Substitutions in a nanobody designed against a UspA domain protein

The target was a UspA domain protein from Thermodesulfobacteriota: MDTINMKMLVAFDGSENSFKAINYVGGVARNCAGCEIVLLYVERLPDKDLFSDDKSWKDQCEKNEHDITIKLTEARKKLVSMGVSEEEVEVEYFASCKSPFHETDVCSTGRSIGMDILRLREEGGYGTIVIGRRGVSKAEEFLFGSVSTKVVQSAVDCTVWVVS

The starting nanobody, numbered sequentially along its chain, was: QVQLVESGGGLVQAGGSLRLSCAASRYRLVVPGTAWFRRAPGKEREFVAAIDIIEGTTYYADSVKGRFTISRDHAKNTVSLQMNSLRPEDTAVYYCAISWDLTGDFGAEAFTYWGQGTRVTVSA

Predicted starting complex, target first:
């Protein structure tokens, strides 16, 4: 019997659509021994040009990190509450290479979140990518509009779950 | 996988100071709770200090209150333990550990990932 790669990379941005993806993953994975789940946040920095100075921009970056950390914690707690083992859920914060708070060798260039997800999938050997589907017309119903399109069109050697 | 790296251990005379640091090796550490534990030779691992990086609340074992300070450097994304007025009984391997929920007691079972530890030796 062939073994299915049960390692899942779940793209998460803290939106309601991201939490719908969490609920779906939890429902499927709760009965799946050995289903490893990684919640992935790819940092996208606010546009510097919208801020009067570097301090106000850095303050917003810090607030965004704080806010997403709370939501990542909530998402992880939700998965565990649904029956997923604590040891099978990891959280990865994929920082921007332009982050004002640290420089790392493993970071997002900011060019394409979809390509970041695809690269991380390949590097980590994930068999499944989970993403929210682009909504119908309202922007607030999108989780990753252009991101989900890019991932679906360009993914190879893996399964993509698009959750609406 | 999260991989925690401790640094700053070493040999120091009683009354001296050391500063330990804990960082993730590859990714930004965004887990709410970080703690230090220690294990002296022949003893079980014991809680030293913890910080909730969301609320900024700190917690200390009675044996280290007033001498040790746990803190987070947001810019470097590190959690540090400043150890002052060191005593020979502080000699131990010190471990950094992370938890997604600091609402329980500080038993080692509540902590999901552990570093490999850094040795602190306090000579008389």
């Amino acid at each position: 019997m062939d073994t299915i790669n049960m390692k899942m990379l779940v793209a998460f941005d803290g939106s309601e659509n991201s939490f719908k993806a969490i609920n779906y993953v939890g429902g499927v994975a709760r009965n799946c021994a050995g289903c490893e789940i990684v919640l992935l946040y790819v940092e996208r920095l606010p546009d510097k040009d919208l801020f009067s100075d570097d301090k106000s921009w850095k303050d917003q970056c810090e607030k965004n990190e704080h806010d997403i950390t709370i939501k990542l914690t909530e998402a992880r707690k939700k998965l565990v509450s649904m029956g997923v083992s604590e040891e099978e859920v990891e959280v990865e914060y994929f920082a921007s290479c332009k982050s004002p708070f640290h420089e790392t060798d493993v970071c997002s260039t900011g060019r394409s979140i979809g390509m970041d997800i695809l690269r991380l999938r390949e590097e980590g050997g994930y068999g499944t990518i989970v993403i929210g589907r682009r909504g119908v017309s309202k922007a607030e119903e999108f989780l990753f509009g252009s991101v989900s399109t890019k991932v679906v069109q360009s993914a190879v050697d893996c399964t993509v779950w698009v959750v609406s | 996988q999260v991989q925690l790296v401790e640094s700053g251990g070493g040999l120091v005379q009683a009354g001296g100071s050391l500063r330990l640091s804990c960082a993730a090796s590859r990714y930004r550490l965004v887990v709410p709770g970080t703690a230090w534990f220690r294990r002296a030779p022949g003893k079980e691992r014991e809680f030293v200090a913890a910080i909730d990086i969301i609320e900024g609340t700190t917690y200390y074992a009675d044996s280290v209150k007033g001498r040790f300070t746990i803190s987070r450097d947001h810019a470097k994304n590190t959690v540090s333990l400043q150890m002052n007025s060191l005593r020979p009984e502080d000699t131990a391997v010190y471990y950094c550990a992370i938890s997604w929920d600091l609402t329980g007691d500080f038993g080692a079972e509540a902590f999901t990932y552990w570093g490999q530890g850094t040795r602190v030796t306090v000579s008389a």

All structures and changes in binding were predicted computationally, not measured at the bench.

1. Y27N replaced a tyrosine in the binder's CDR1 that lay against target E92. Predicted affinity, with the starting design as reference, was about maintained. N27 still touched E92 and added a hydrogen bond to it, while binder P32 lost contact with target T73. The aromatic ring appeared dispensable, and the starting design remained the current lead.

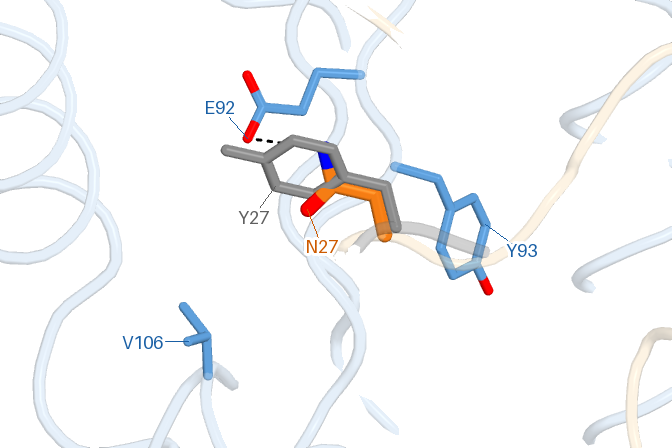
Y27N beside target E92, Y93 and V106, with the old side chain gray, the new one orange and target residues blue. In every panel, a dashed line is a polar contact in that particular model; only those that persist from model to model count as bonds in the text.

2. P32S replaced the CDR1 proline that rested on target T73. For this mutant, modelled binding deteriorated, and no reliable placement on the target emerged. Because mutant 1 had lost the T73 contact at no evident cost, proline may have mattered more for restraining the loop backbone.

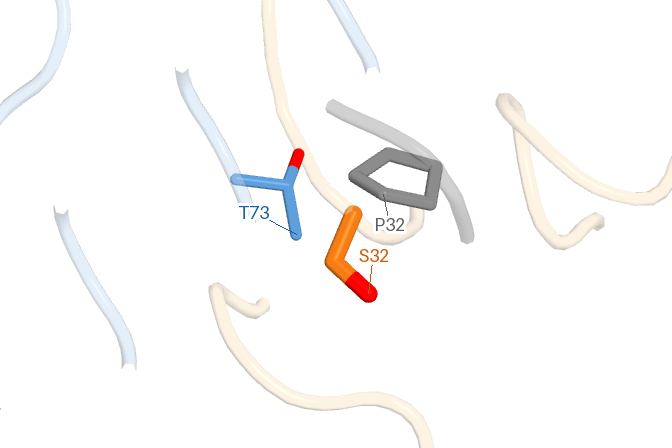
P32S beside target T73.

3. R28Y/I54R/D101S/Y113H altered all three CDRs. R28 had formed a salt bridge with target E65 and touched target Y93 and F101, while I54 lay on the target helix at H66, T69 and I70. D101 grazed target K77, and Y113 hydrogen-bonded to target E90. In predicted binding, the advantage went to the current lead. The mutant could not be placed with confidence, and no single substitution could be blamed.

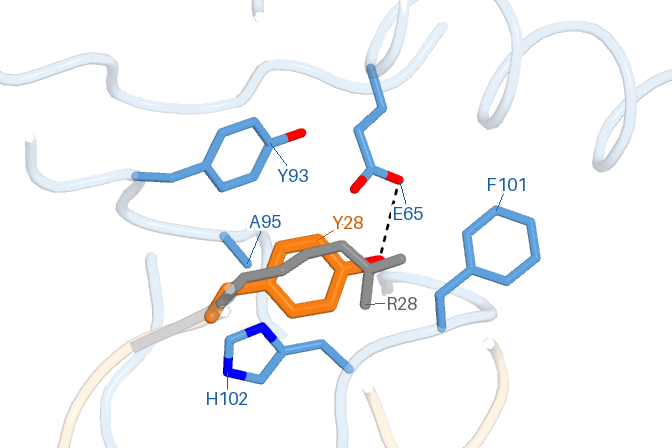
R28Y among target E65, Y93, F101 and H102.

4. P32Q/I54L/D101Y/Y113K changed the binder residues facing target T73, the H66/T69/I70 patch, K77 and E90, respectively. Computed affinity decreased relative to the current lead, and the binding geometry was uncertain. Losing the proline may have contributed, as in mutant 2, although its effect was not isolated here.

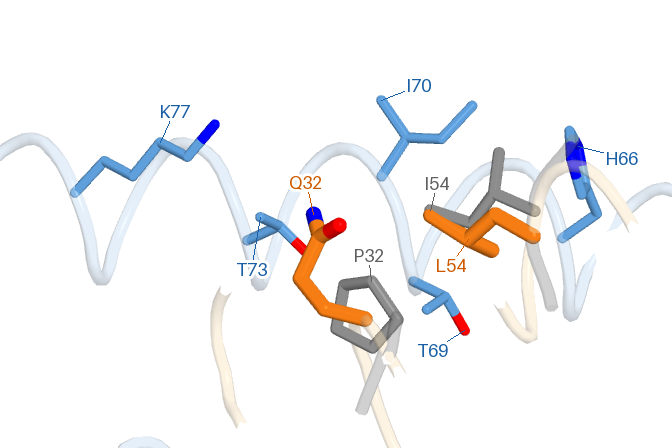
I54L and P32Q near target H66, T69, I70, T73 and K77.

5. Y27F/R28N/P32T/Y113F removed the hydroxyls of the tyrosines at target E92 and E90, the arginine paired with target E65, and the proline on target T73. Binding was predicted to deteriorate sharply. No dependable complex was obtained, so lost polar contacts could not be distinguished from a change in loop shape.

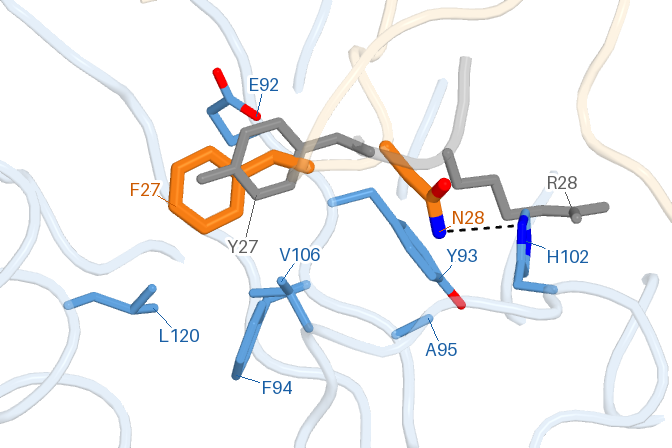
R28N and Y27F near target E92, Y93, F94 and H102.

6. T34V changed a CDR1 residue with no persistent target contact. Against the current lead, the mutant had the advantage in modelled binding and was carried forward. V34 also made no lasting contact, and binder P32 left target T73, so the contacts did not explain the gain. Exchanging a hydroxyl for a methyl group may have improved packing within the nanobody.

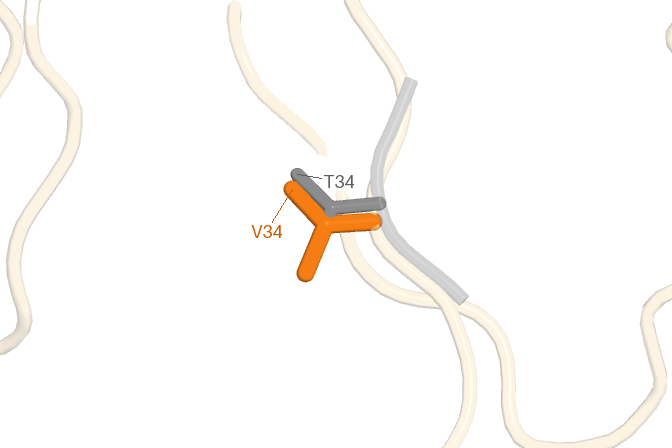
T34V, with no target residue close enough to draw.

7. V31T introduced a hydroxyl at a CDR1 position that only brushed target T69. Predicted affinity fell below that of the current lead. T31 had no stable target contact, and binder V30 also lost T69, although binder R28 gained a backbone hydrogen bond with target Y93. The more polar side chain may have altered how the loop sat.

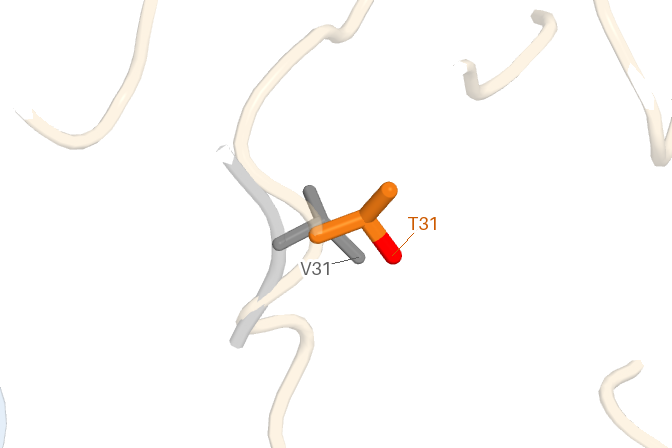
V31T, with no target residue in drawing range.

8. Y27K/R28Y/V30S/Y113N altered CDR1 and CDR3. In the current lead, Y27 touched target E92, F94 and V106, and R28 formed salt bridges with target E65 and E103. V30 lay against target E65, T69 and Y93, and Y113 against target E90. Binding was expected to persist roughly unchanged, and the mutant was not kept. K27 paired with target E92, Y28 and S30 both hydrogen-bonded to target E65 and touched Y93, and N113 lost hold of the target. The new polar contacts plausibly offset those given up.

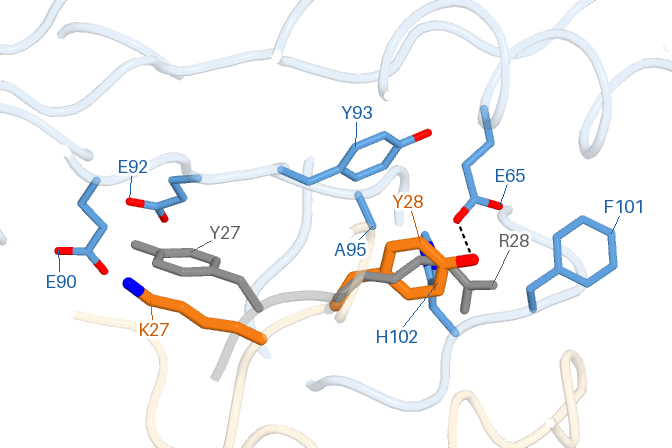
R28Y and Y27K near target E65, E92, Y93 and F101.

9. Y27P replaced the CDR1 ring lying on target E92, F94 and V106 with proline. The predicted binding advantage went to the mutant, which became the current lead. P27 made no sustained contact, but the nanobody shifted on the target. Binder R26 gained salt bridges with target E90 and E92, and binder V2 reached E90. Binder R28 gave up its salt bridge with target E65 and its packing against Y93, and binder V30 left target T69. Proline may have shaped the loop so that its neighbours better faced the acidic target strand.

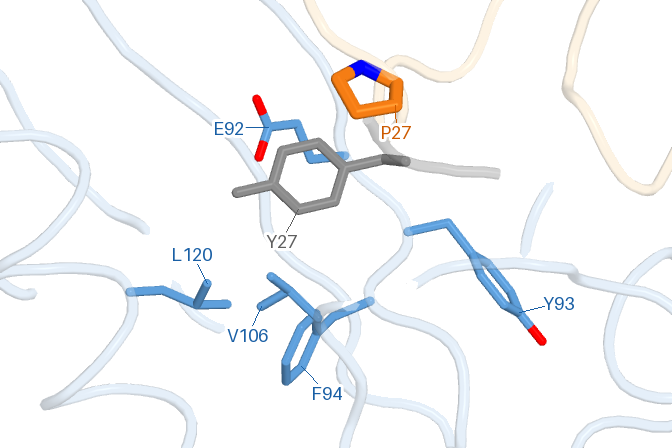
Y27P near target E92, Y93, F94 and V106.

10. R28K/L29F/D101F/Y113R altered CDR1 and CDR3. R28 now formed a salt bridge with target E92, lay against F94 and shared a backbone hydrogen bond with Y93. L29 skimmed target E90 to E92, D101 grazed target K77, and Y113 hydrogen-bonded to the backbone of target E87. Computed affinity dropped far below that of the current lead, leaving no trustworthy geometry. Keeping a positive charge at position 28 did not suffice in this combination.

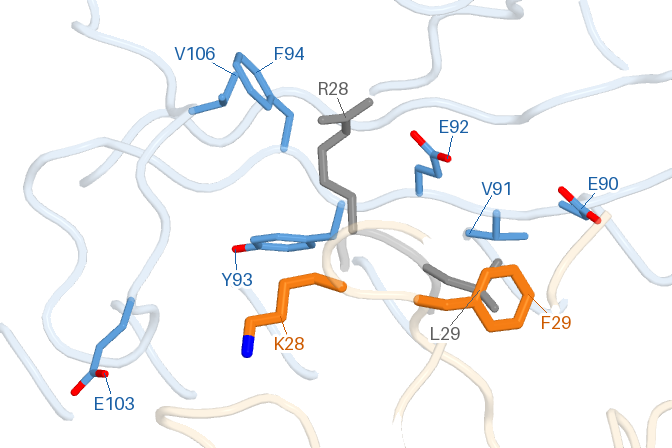
R28K and L29F, laid onto the earlier design's pose, near target E90 to F94.

11. V31A/I53L/W100F/A108P changed a CDR3 tryptophan that rested on target R76 and V91, plus one residue in each CDR that lacked regular target contact. Modelled binding improved, and all four substitutions passed into the current lead. F100 kept R76 but not V91. The backbone of binder Q1 hydrogen-bonded to target E90, and binder R28 regained packing with target Y93. Binder R26, however, lost its E90 salt bridge and approached the like-charged target K7. The loops may have settled better overall, but no substitution could be credited alone.

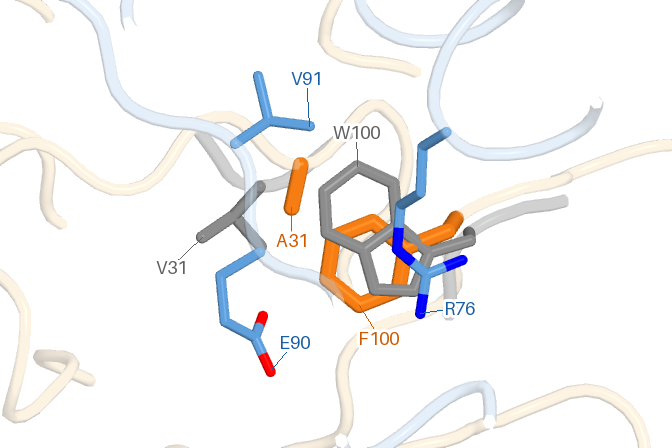
W100F and V31A near target R76, E90 and V91.

12. V30A shortened a CDR1 valine that sat against target V91, E92 and Y93 and shared a backbone hydrogen bond with V91. Predicted binding favored the current lead by a wide margin. A30 kept both interactions with V91 but no longer reached E92 or Y93. Binder R28 also lost its packing with target Y93, although binder F100 gained target V91. The branched side chain probably filled space along the strand that alanine could not.

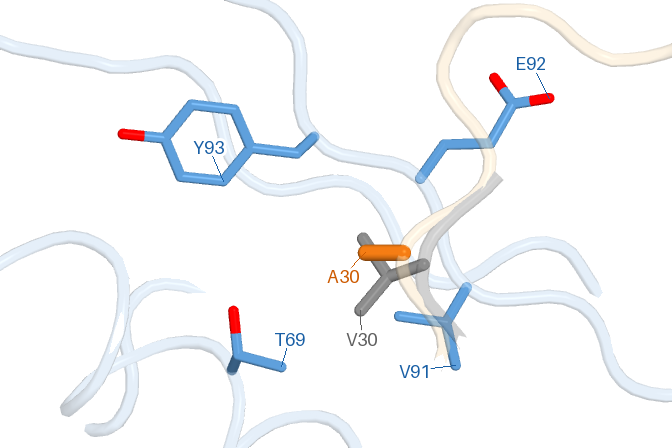
V30A near target T69, V91, E92 and Y93.

13. D52N neutralized a CDR2 aspartate that had no consistent target contact. Predicted affinity stayed near that of the current lead, which was retained. N52 likewise stayed off the target, while binder H74 gained a hydrogen bond to target H102. The charge at position 52 seemed to matter little.

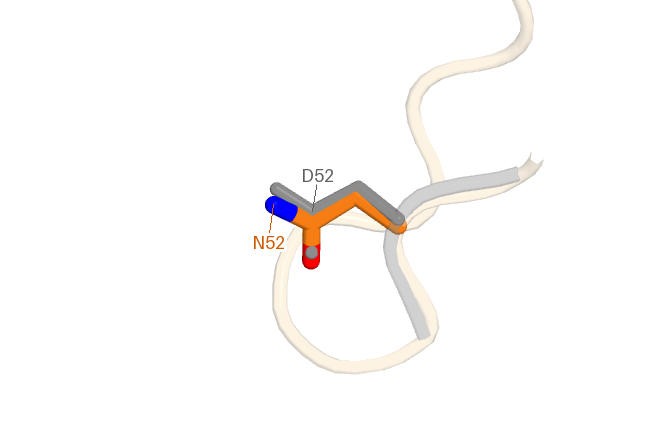
D52N, with no target residue near enough to show.

14. L102F enlarged a CDR3 residue that did not steadily engage the target. Modelled binding persisted essentially unchanged, and the substitution was not adopted. F102 found no lasting partner on the target either, which probably explained the neutral result.

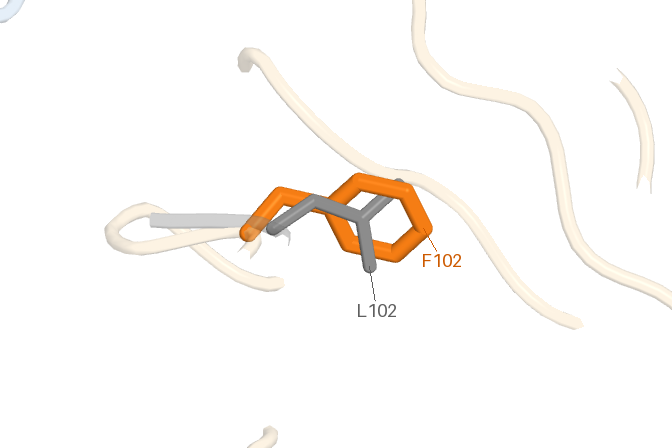
L102F, with no target residue close enough to draw.

15. R28W/L29F/V30S/F100L replaced the CDR1 segment running along target E90 to F94, together with the CDR3 ring on target R76. The current lead held a large advantage in computed binding, and the mutant had no credible docked position. Tryptophan could not reproduce the salt bridge to target E92, and serine may have shared the packing deficit of V30A. V30S had been tolerated in mutant 8, but with different partners and before the nanobody shifted.

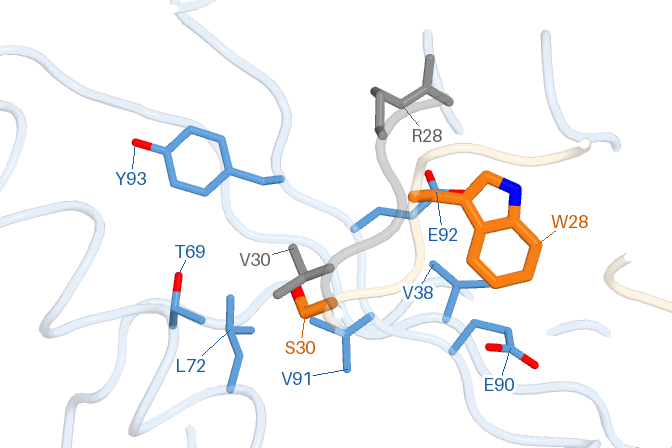
R28W and V30S, laid onto the earlier design's pose, near target T69 and E90 to Y93.

16. L29F/A31P/L53W/F100W changed L29, which lightly touched target E90 to E92, and F100, which lay on target R76, along with two binder residues lacking stable contacts. Binding was predicted to deteriorate greatly, and the new contacts could not be assigned. Tryptophan at position 100 had been accommodated in earlier leads, so added bulk at 29 or 53, or proline at 31, seemed likelier causes.

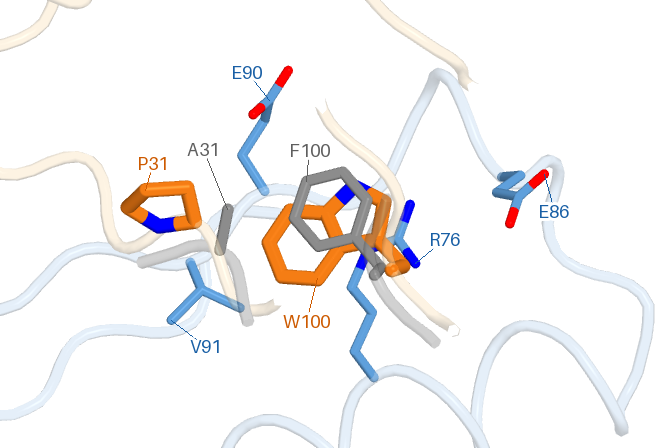
F100W and A31P near target R76, E86, E90 and V91.

17. I54T changed the CDR2 isoleucine that covered target H66, T69 and I70. With the current lead as reference, predicted affinity decreased. T54 made only a backbone hydrogen bond to H66, and a new contact between binder T112 and target E86 did not compensate. The smaller, polar side chain probably covered this helical patch too poorly.

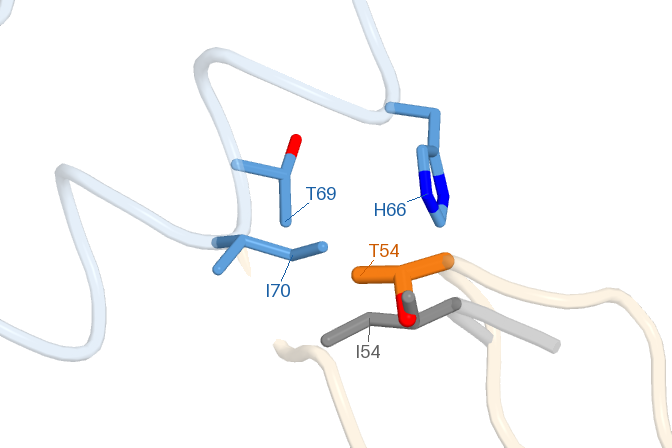
I54T beside target H66, T69 and I70.

18. L29P replaced the CDR1 leucine in marginal contact with target E90, V91 and E92. The predicted binding advantage lay strongly with the current lead, and the mutant could not be positioned reliably. Proline may have distorted the backbone between binder R28 and V30, both of which had been hydrogen-bonded to the target strand.

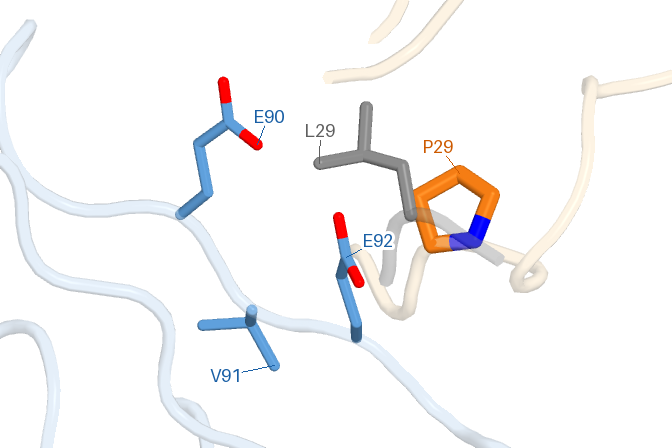
L29P beside target E90, V91 and E92.

The best design was mutant 11, which carried Y27P/V31A/T34V/I53L/W100F/A108P. It was predicted to bind far better than the starting nanobody, with moderate confidence in its interface. Its sequence was: QVQLVESGGGLVQAGGSLRLSCAASRPRLVAPGVAWFRRAPGKEREFVAAIDLIEGTTYYADSVKGRFTISRDHAKNTVSLQMNSLRPEDTAVYYCAISFDLTGDFGPEAFTYWGQGTRVTVSA

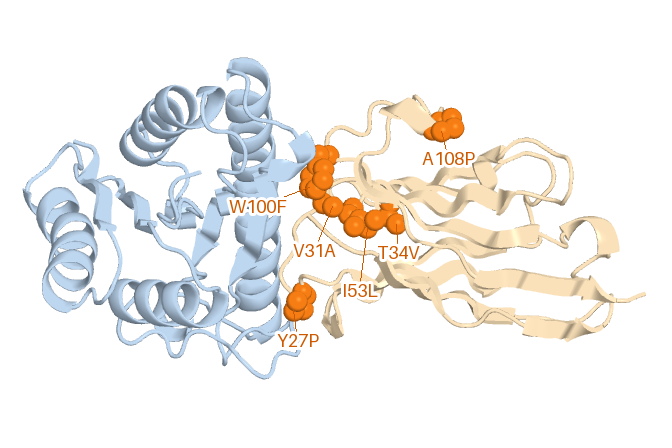
The final complex, with the target pale blue, the binder pale orange and side chains that differ from the start as orange spheres.

Overall, the predictions favored a binder whose CDR1 paired with the target strand from E90 to F94, through backbone hydrogen bonds from binder R28 and V30 to target Y93 and V91. Arginines at binder positions 26 and 28 complemented target E92. Single substitutions gave the clearest support for branched hydrophobic side chains at two positions: valine at 30 against the strand, and isoleucine at 54 against target H66, T69 and I70. In CDR3, the best model placed an aromatic ring at 100 on target R76, an aspartate at 101 by target K77, and a tyrosine at 113 by target E87 and E90, although none was tested alone. The framework added contacts from Q1 and V2 around target E90, and from H74 and A75 around target E65, F101 and E103.

The predictions also favored proline at binder position 27 and valine at 34, presumably for their effect on loop shape. They disfavored shrinking V30, placing threonine at 31 or 54, replacing P32, and introducing proline at 29. Every mutant containing L29F also fared much worse, though always alongside other substitutions.